A binder for this site on the stage 0 sporulation protein A homolog of Pelotomaculum propionicicum faced a mixed chemical problem. It had to cover hydrophobic side chains spread over helices, strands and loops, while compensating nearby polar groups for the water it displaced.

Target sequence: MKKRIMIVDDSVFARKMLHKILTSHNYEVVGEFESGCAAVSEYKNLNPDLVTMDIIMDGMNGLEALNQILSIDPFAKIIVVSSHNNKDFIELALQAGALYFIVKPYAKDHLLQVVEDVLSVHVR

Starting nanobody (VHH): QVQLVESGGGLVQVGGSLRLSCVVSGSTYILPLIGWYRQAPGKRREMVADIFSRGITDYAGSVKGRFTISRDNAKKTSYLQMNNVKPEDTGVYYCRLLGLGSYWGQGTQVTVSS

Structure prediction before any mutation:
């Protein structure tokens, strides 16, 4: 079965790039959202295997969305993909429970390797 | 240079206990996932236990109730407490770290004897 991935990023270009990369490599994109609030509200219904999330978004910031998704599903697999590369911010995201942090811009092969690594984590 | 060093392996009798340690060096971050895996001769490496940065744990069914994973973030160390060990627990135990990279230790041998 294809792994089901949710994309959260307020950039149309970023979402389309991720969609293309992931679907080209046998992943299913089950939802694309431009806001943290929309992603949180749909998370349980979509029940994704993995979430990619930009932390810099209008409205609910990505750290708030990260925390809310993990309150819904403590085993949620979340990769942060963000141009925000401040060390303290990266540490906050990882401490909050993101399983990986990718700084934009990323190489396609690095993104795919990270997705594979995160999906290999066993959960119930 | 992130490095993981496992220790505490050795010979243990069936029904006995052993505690493994995994020390992480070279990282300034508290990393989100530390996992323990094992590999018996001729078998694939299999998950044993995971512990997440928020303290949530998950276990393989074969070890649930017998093994306990924990972490000490100040020491950047994970522990695997192995109780009531069985012959099928024999193997090389590896720790795994995920966060800003994917890292594996070199492994520590556990041998369960009758």
């Amino acid at each position: 079965m294809k792994k089901r991935i949710m994309i959260v990023d307020d950039s149309v270009f970023a979402r389309k790039m991720l969609h293309k990369i992931l679907t080209s490599h046998n992943y299913e994109v089950v939802g694309e959202f431009e806001s943290g609030c929309a992603a949180v509200s749909e998370y349980k219904n979509l029940n994704p295997d993995l979430v990619t999330m930009d932390i810099i978004m209008d409205g609910m910031n990505g750290l708030e969305a990260l925390n809310q998704i993990l309150s819904i599903d403590p085993f949620a697999k979340i990769i942060v993909v963000s141009s925000h590369n401040n060390k303290d911010f990266i540490e906050l995201a990882l401490q909050a429970g993101a399983l990986y942090f990718i700084v934009k811009p990323y190489a396609k092969d690095h993104l795919l390797q990270v997705v594979e690594d995160v999906l290999s984590v066993h959960v119930r | 240079q992130v490095q993981l060093v496992e220790s505490g392996g050795g010979l243990v009798q069936v029904g006995g206990s052993l505690r493994l340690s995994c020390v992480v060096s070279g990282s300034t971050y508290i990393l989100p996932l530390i996992g323990w895996y094992r590999q018996a001769p001729g078998k694939r490496r299999e998950m044993v236990a995971d512990i997440f940065s928020r303290g949530i744990t998950d276990y393989a069914g074969s070890v649930k109730g017998r093994f306990t994973i924990s972490r000490d973030n100040a020491k950047k160390t994970s522990y695997l407490q192995m109780n009531n060990v069985k012959p099928e627990d024999t193997g090389v135990y590896y720790c795994r770290l995920l966060g800003l990279g994917s890292y594996w230790g070199q492994g520590t041998q556990v041998t369960v004897s009758s």

All structures, and all verdicts on whether a change strengthened, weakened or maintained binding, were computed rather than measured. Numbering is sequential along each chain and follows no antibody scheme.

Of the nanobody's three binding loops, CDR1 initially lay mainly against the helix bearing target E91 and L94, CDR2 covered target P74 and F75, and CDR3 hydrogen-bonded to the strand at target Y100 and F101. Each step changed the running best, beginning with this design.

## Step 1: Y29M and R54V

Y29M with R54V came out far behind in the prediction. Binder Y29 had covered target K87, I90, E91 and L94, whereas methionine reached only E91. The short valine gave up the arginine's contacts with target L70 and A96. Either loss could have been responsible.

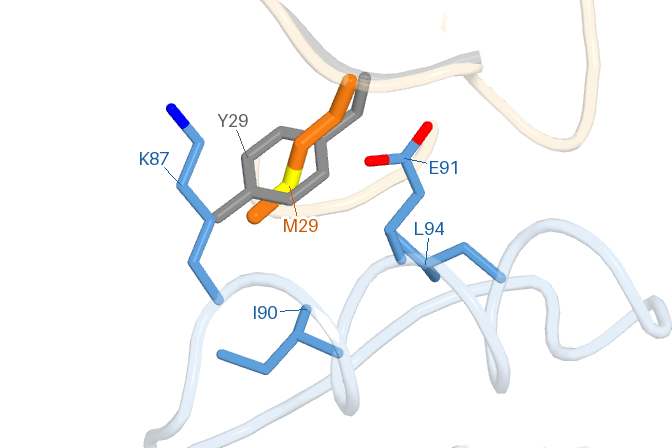
Y29M beside target K87, I90, E91 and L94, with the old side chain gray, the new one orange and target residues blue. Only one of the repeated predictions is pictured each time, with dashes for its possible hydrogen bonds; only those that persist from model to model count as bonds in the text.

## Step 2: P32N and L100Y

The prediction put P32N with L100Y level with the start, which remained the running best. Asparagine traded contact with target L99 for a hydrogen bond to the A98 backbone, and tyrosine exchanged target L94 for F101. Gains and losses apparently balanced.

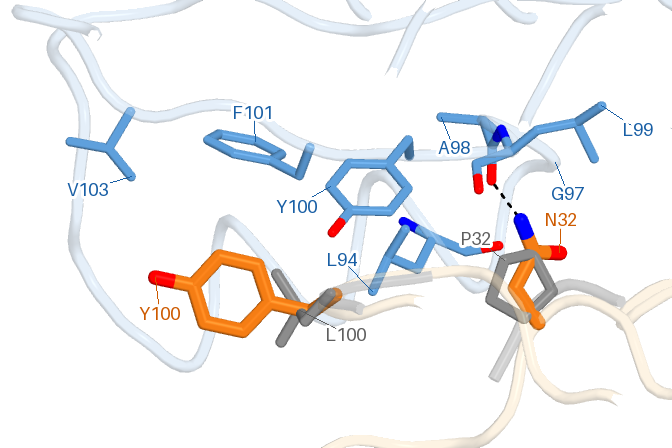
L100Y and P32N near target L94, A98, L99 and F101.

## Step 3: I56V and L100F

I56V and L100F also came out about even and were not kept. Valine preserved the contacts with target P74 and F75. Phenylalanine touched target L94 but lost I90, and binder G99 lost its backbone bond to target F101, perhaps offsetting new contacts made by binder I30.

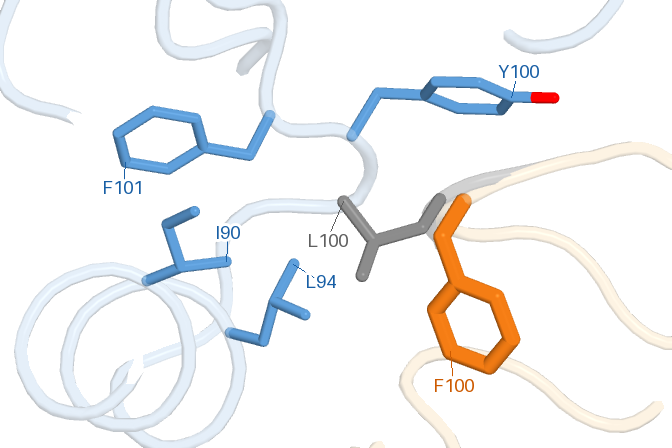
L100F among target I90, L94, Y100 and F101.

## Step 4: P32R and L100P

With P32R and L100P, the design fell far behind in the prediction. Arginine found no lasting partner where proline had touched target L94 and L99. Binder G99 and G101 lost their bonds to the target strand, plausibly because the new proline between them restricted the backbone.

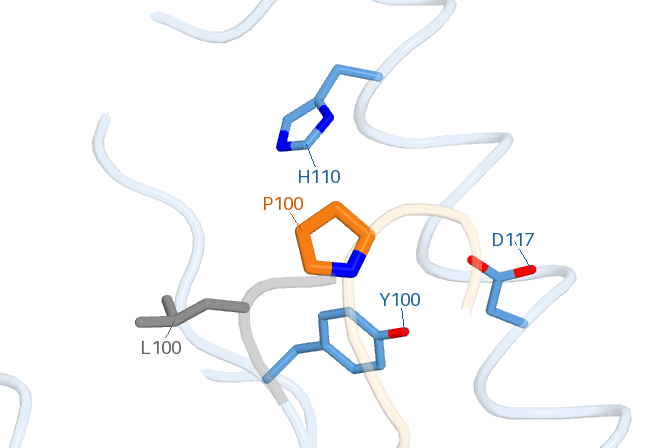
L100P near target Y100, H110 and D117, with the old binder overlaid on the new pose.

## Step 5: P32W and S53Q

P32W plus S53Q came out behind. Tryptophan kept target L94 but lost L99, while glutamine bonded to the target backbone at A98 instead of L94 and Q95. Binder Y29 also lost most of its helix contacts, suggesting that the added bulk displaced CDR1.

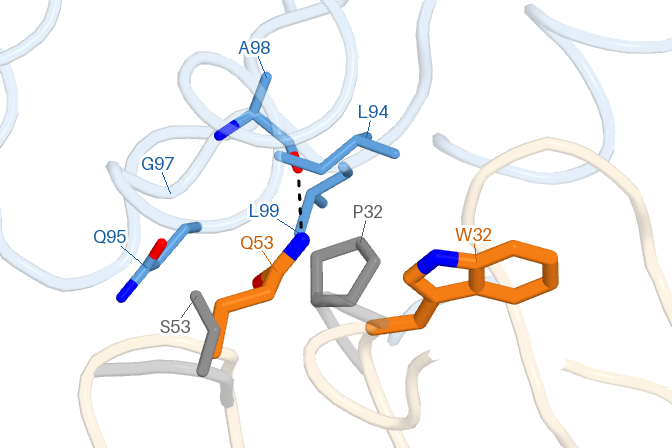
S53Q and P32W beside target L94, Q95, G97 and A98.

## Step 6: I30T and L100F

I30T with L100F came out ahead in the prediction and became the running best. Isoleucine had touched only target Q95; threonine added L94 and bonded to E91 through both hydroxyl and backbone. Phenylalanine left target L94 for a hydrophobic patch of I90, F101 and V103. L100F had sat differently in step 3, so its value may have depended on the accompanying change.

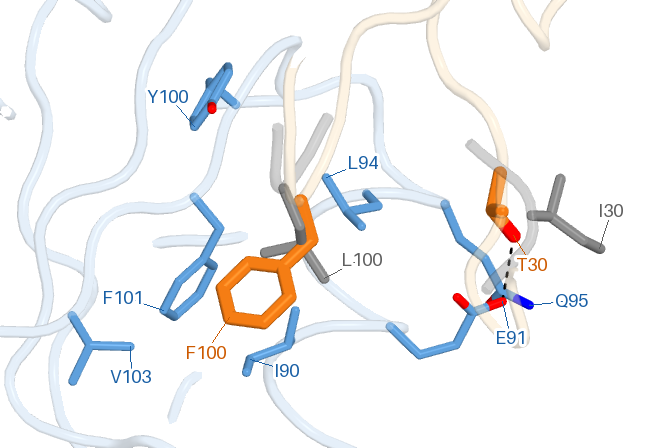
L100F and I30T with target I90, E91, L94, F101 and V103.

## Step 7: R96Q and G101I

R96Q and G101I landed far behind. Binder R96 had hydrogen-bonded to target S120 and the D117 backbone. The new complex could not be placed reliably, so glutamine's shorter reach and the loss of a flexible glycine remained only possible causes.

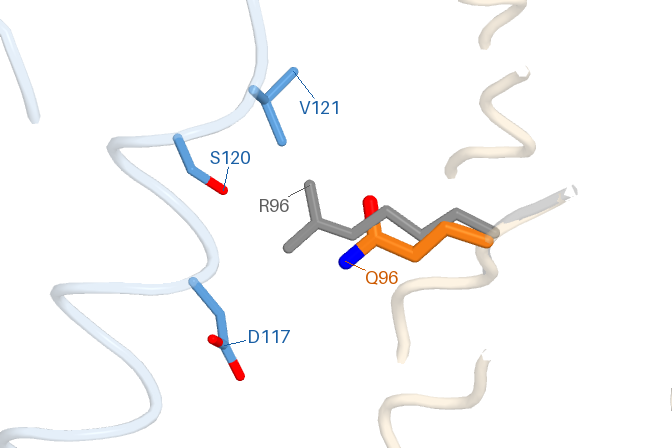
R96Q near target D117, S120 and V121.

## Step 8: R54V and S102Y

The prediction left R54V with S102Y far behind. Valine lost the arginine's contact with target L70 and made no steady replacement. Tyrosine rested against target D117, where serine had formed a hydrogen bond, and a new backbone bond to target Y100 apparently did not compensate.

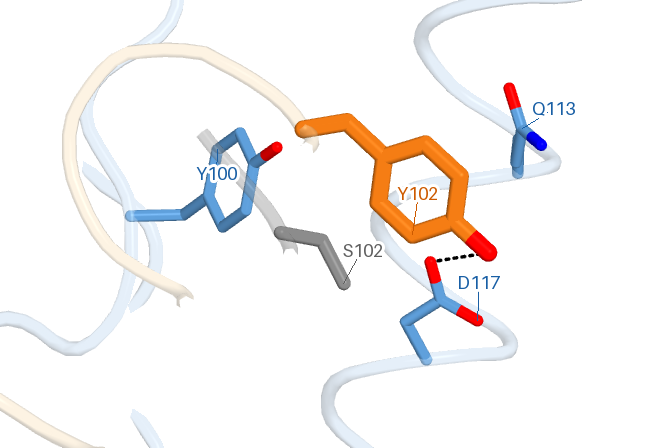
S102Y beside target Y100, Q113 and D117.

## Step 9: F52Y and T57I

F52Y and T57I came out ahead, and both were carried forward. Tyrosine lay against target F75 and L99 just as phenylalanine had, and binder position 57 still only grazed target F75. The contacts did not explain the gain.

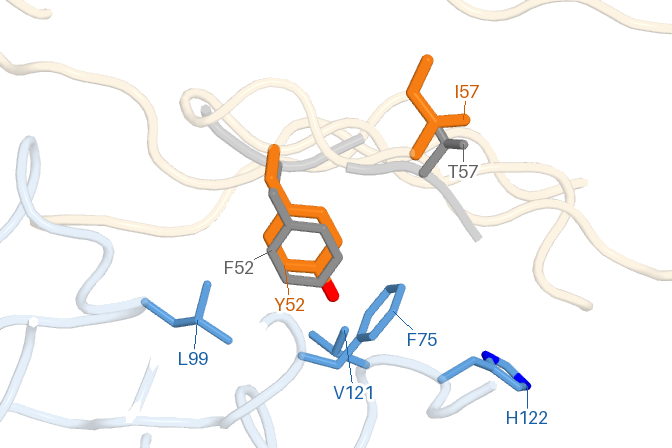
F52Y and T57I near target F75, L99, V121 and H122.

## Step 10: Y29R and T30N

Combining Y29R with T30N put the design far behind in the prediction. Arginine merely brushed target E91, in place of the ring's broad coverage. Asparagine still bonded to target E91 but lost L94 and Q95. Polar contact alone seemed insufficient on this partly hydrophobic helix.

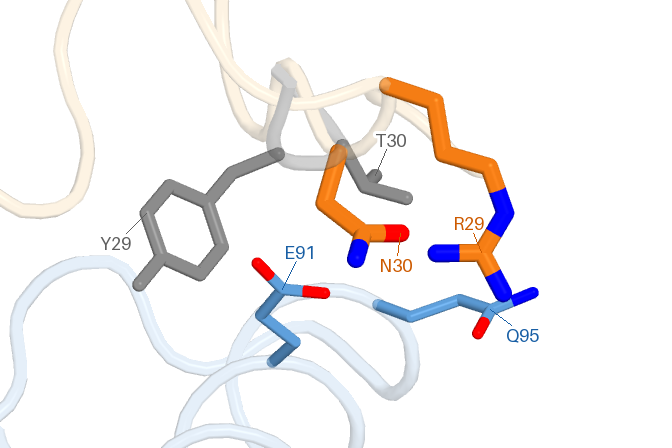
Y29R and T30N by target E91 and Q95, with the old binder overlaid on the new pose.

## Step 11: P32M and D58Y

P32M with D58Y came out far behind. Proline had fitted against target L94, A98 and L99, while methionine only skimmed L94. Tyrosine added contacts with target H122 and V123 but, being neutral, lost the aspartate's salt bridge to R124. The two costs could not be separated.

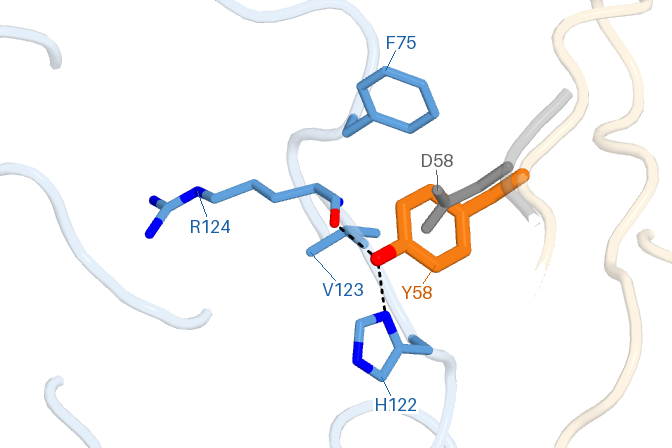
D58Y among target F75, H122, V123 and R124.

## Step 12: Y52R and S53A

Y52R and S53A finished level in the prediction and were not adopted. Arginine preserved contact with target F75 and L99 and bonded to the backbone of P74, F75 and A76. Its long hydrocarbon stem may have stood in for the ring. Alanine made no steady contact, but serine had made little in this running best.

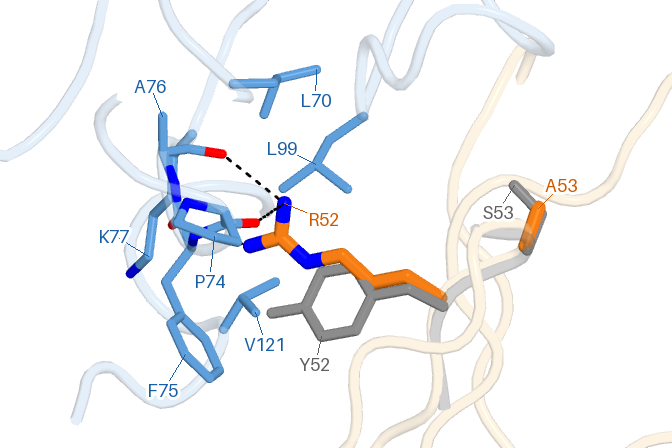
Y52R and S53A near target P74, F75, A76 and L99.

## Step 13: L33Q and R54H

L33Q paired with R54H fell far behind. Polar glutamine nearly lost the leucine's contact with hydrophobic target V121. Histidine kept target L70 and bonded to the P74 backbone, but binder Y52 left target F75. Lost nonpolar contact may have outweighed the gains.

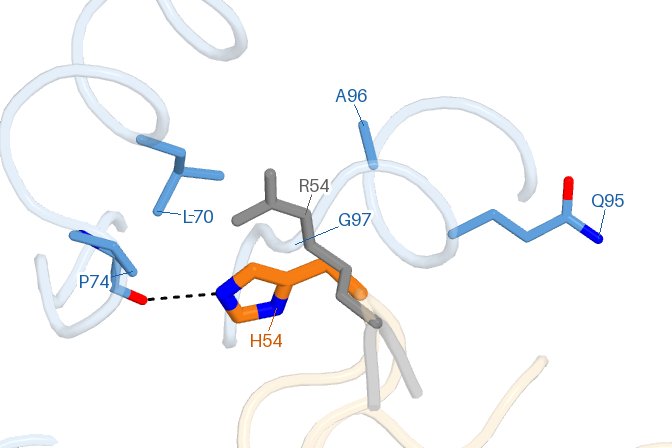
R54H beside target L70, P74 and G97.

## Step 14: T30R and L33Y

T30R and L33Y came out ahead in the prediction, giving a new running best. Arginine gave up the hydroxyl bond to target E91, but its backbone bonded to both E91 and Q95. Tyrosine spanned target L99 and V121, where leucine had reached only V121. Binder S53 and R54 also gained bonds to the target's L94 backbone and N67, respectively, so the benefit may have been spread across two loops.

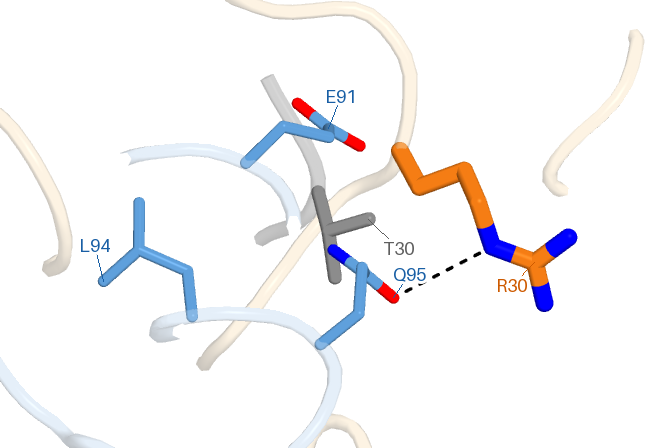
T30R with target E91, L94 and Q95.

## Step 15: T28Y and G101I

The design carrying T28Y and G101I came out far behind. Tyrosine found no stable contact where threonine had grazed target E91, and isoleucine lost the glycine's backbone bond to target Y100. Together with step 7, this suggested that a branched side chain suited binder position 101 poorly, although G101I was never tested alone.

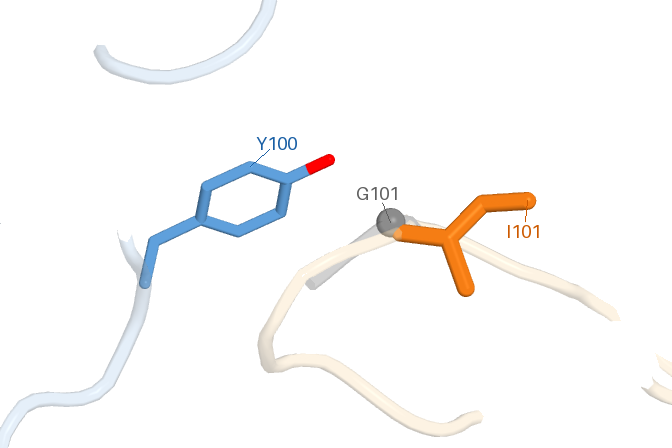
G101I beside target Y100.

## Step 16: R30H and S53Y

R30H with S53Y ended up behind in the prediction. Histidine kept the backbone bond to target E91 but not that to Q95. Tyrosine reached toward target L70, P74 and G97, abandoning the serine's bond to L94. Binder Y33 and Y52 both lost target L99, possibly the price of accommodating another ring.

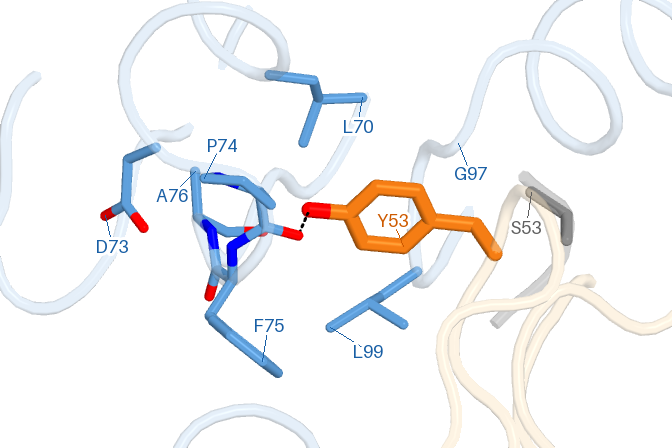
S53Y near target L70, P74, G97 and L99.

## Step 17: R54Y and G99R

R54Y and G99R came out far behind. Binder R54 had bonded to target N67 and the A96 backbone, and binder G99 had paired with the backbone of target L99 and F101. Arginine might have crowded that close pairing, but no trustworthy arrangement emerged to confirm it.

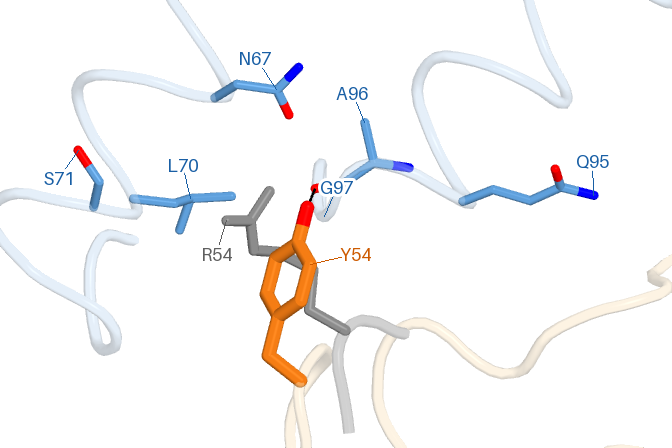
R54Y near target N67, L70, A96 and G97.

## Step 18: Y29F and Y33L

The prediction placed Y29F with Y33L far behind. Phenylalanine touched more of the target helix than tyrosine had, and leucine retained target L99 and V121. Only the contact of binder S53 with target Q95 disappeared, which hardly explained so large a drop.

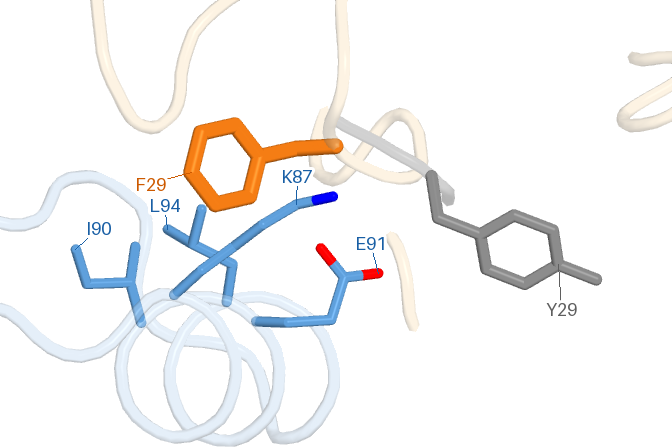
Y29F beside target K87, I90, E91 and L94.

## What the predictions favored

The overall best was the design from step 14, which came out far ahead of the start in predicted binding. It carried I30R (by way of threonine), L33Y, F52Y, T57I and L100F.

Final sequence: QVQLVESGGGLVQVGGSLRLSCVVSGSTYRLPYIGWYRQAPGKRREMVADIYSRGIIDYAGSVKGRFTISRDNAKKTSYLQMNNVKPEDTGVYYCRLLGFGSYWGQGTQVTVSS

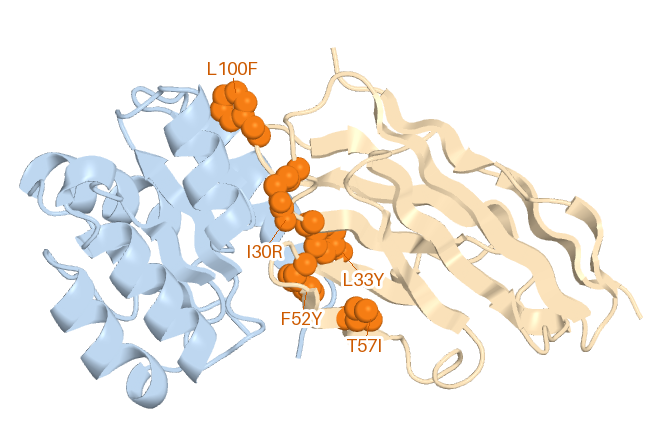
The whole final complex, with the target pale blue, the binder pale orange and side chains that differ from the start as orange spheres.

Because changes came in pairs, preferences at single positions remained inferences. The predictions favored aromatic cover for the hydrophobic patches: binder F100 on target I90, F101 and V103, binder Y33 on target L99 and V121, and binder Y52 on target F75, L99 and V121, although arginine appeared tolerable at 52. Along the helix at target E91 to Q95, they favored binder Y29, a compact residue such as proline at 32, and threonine or arginine at 30 with its backbone bonded to the target.

The favored polar anchors were the long arginines at binder 54 and 96, reaching target N67 and S120, and the small serines at binder 53 and 102. Glycines at binder 99 and 101 seemed to let CDR3 lie close enough to bond to the target strand.

The predictions argued against replacing those glycines or arginines, or binder Y29. They also disfavored designs with bulky residues at binder 32 or 53, glutamine at 33, tyrosine at 58 or 102, or proline at 100.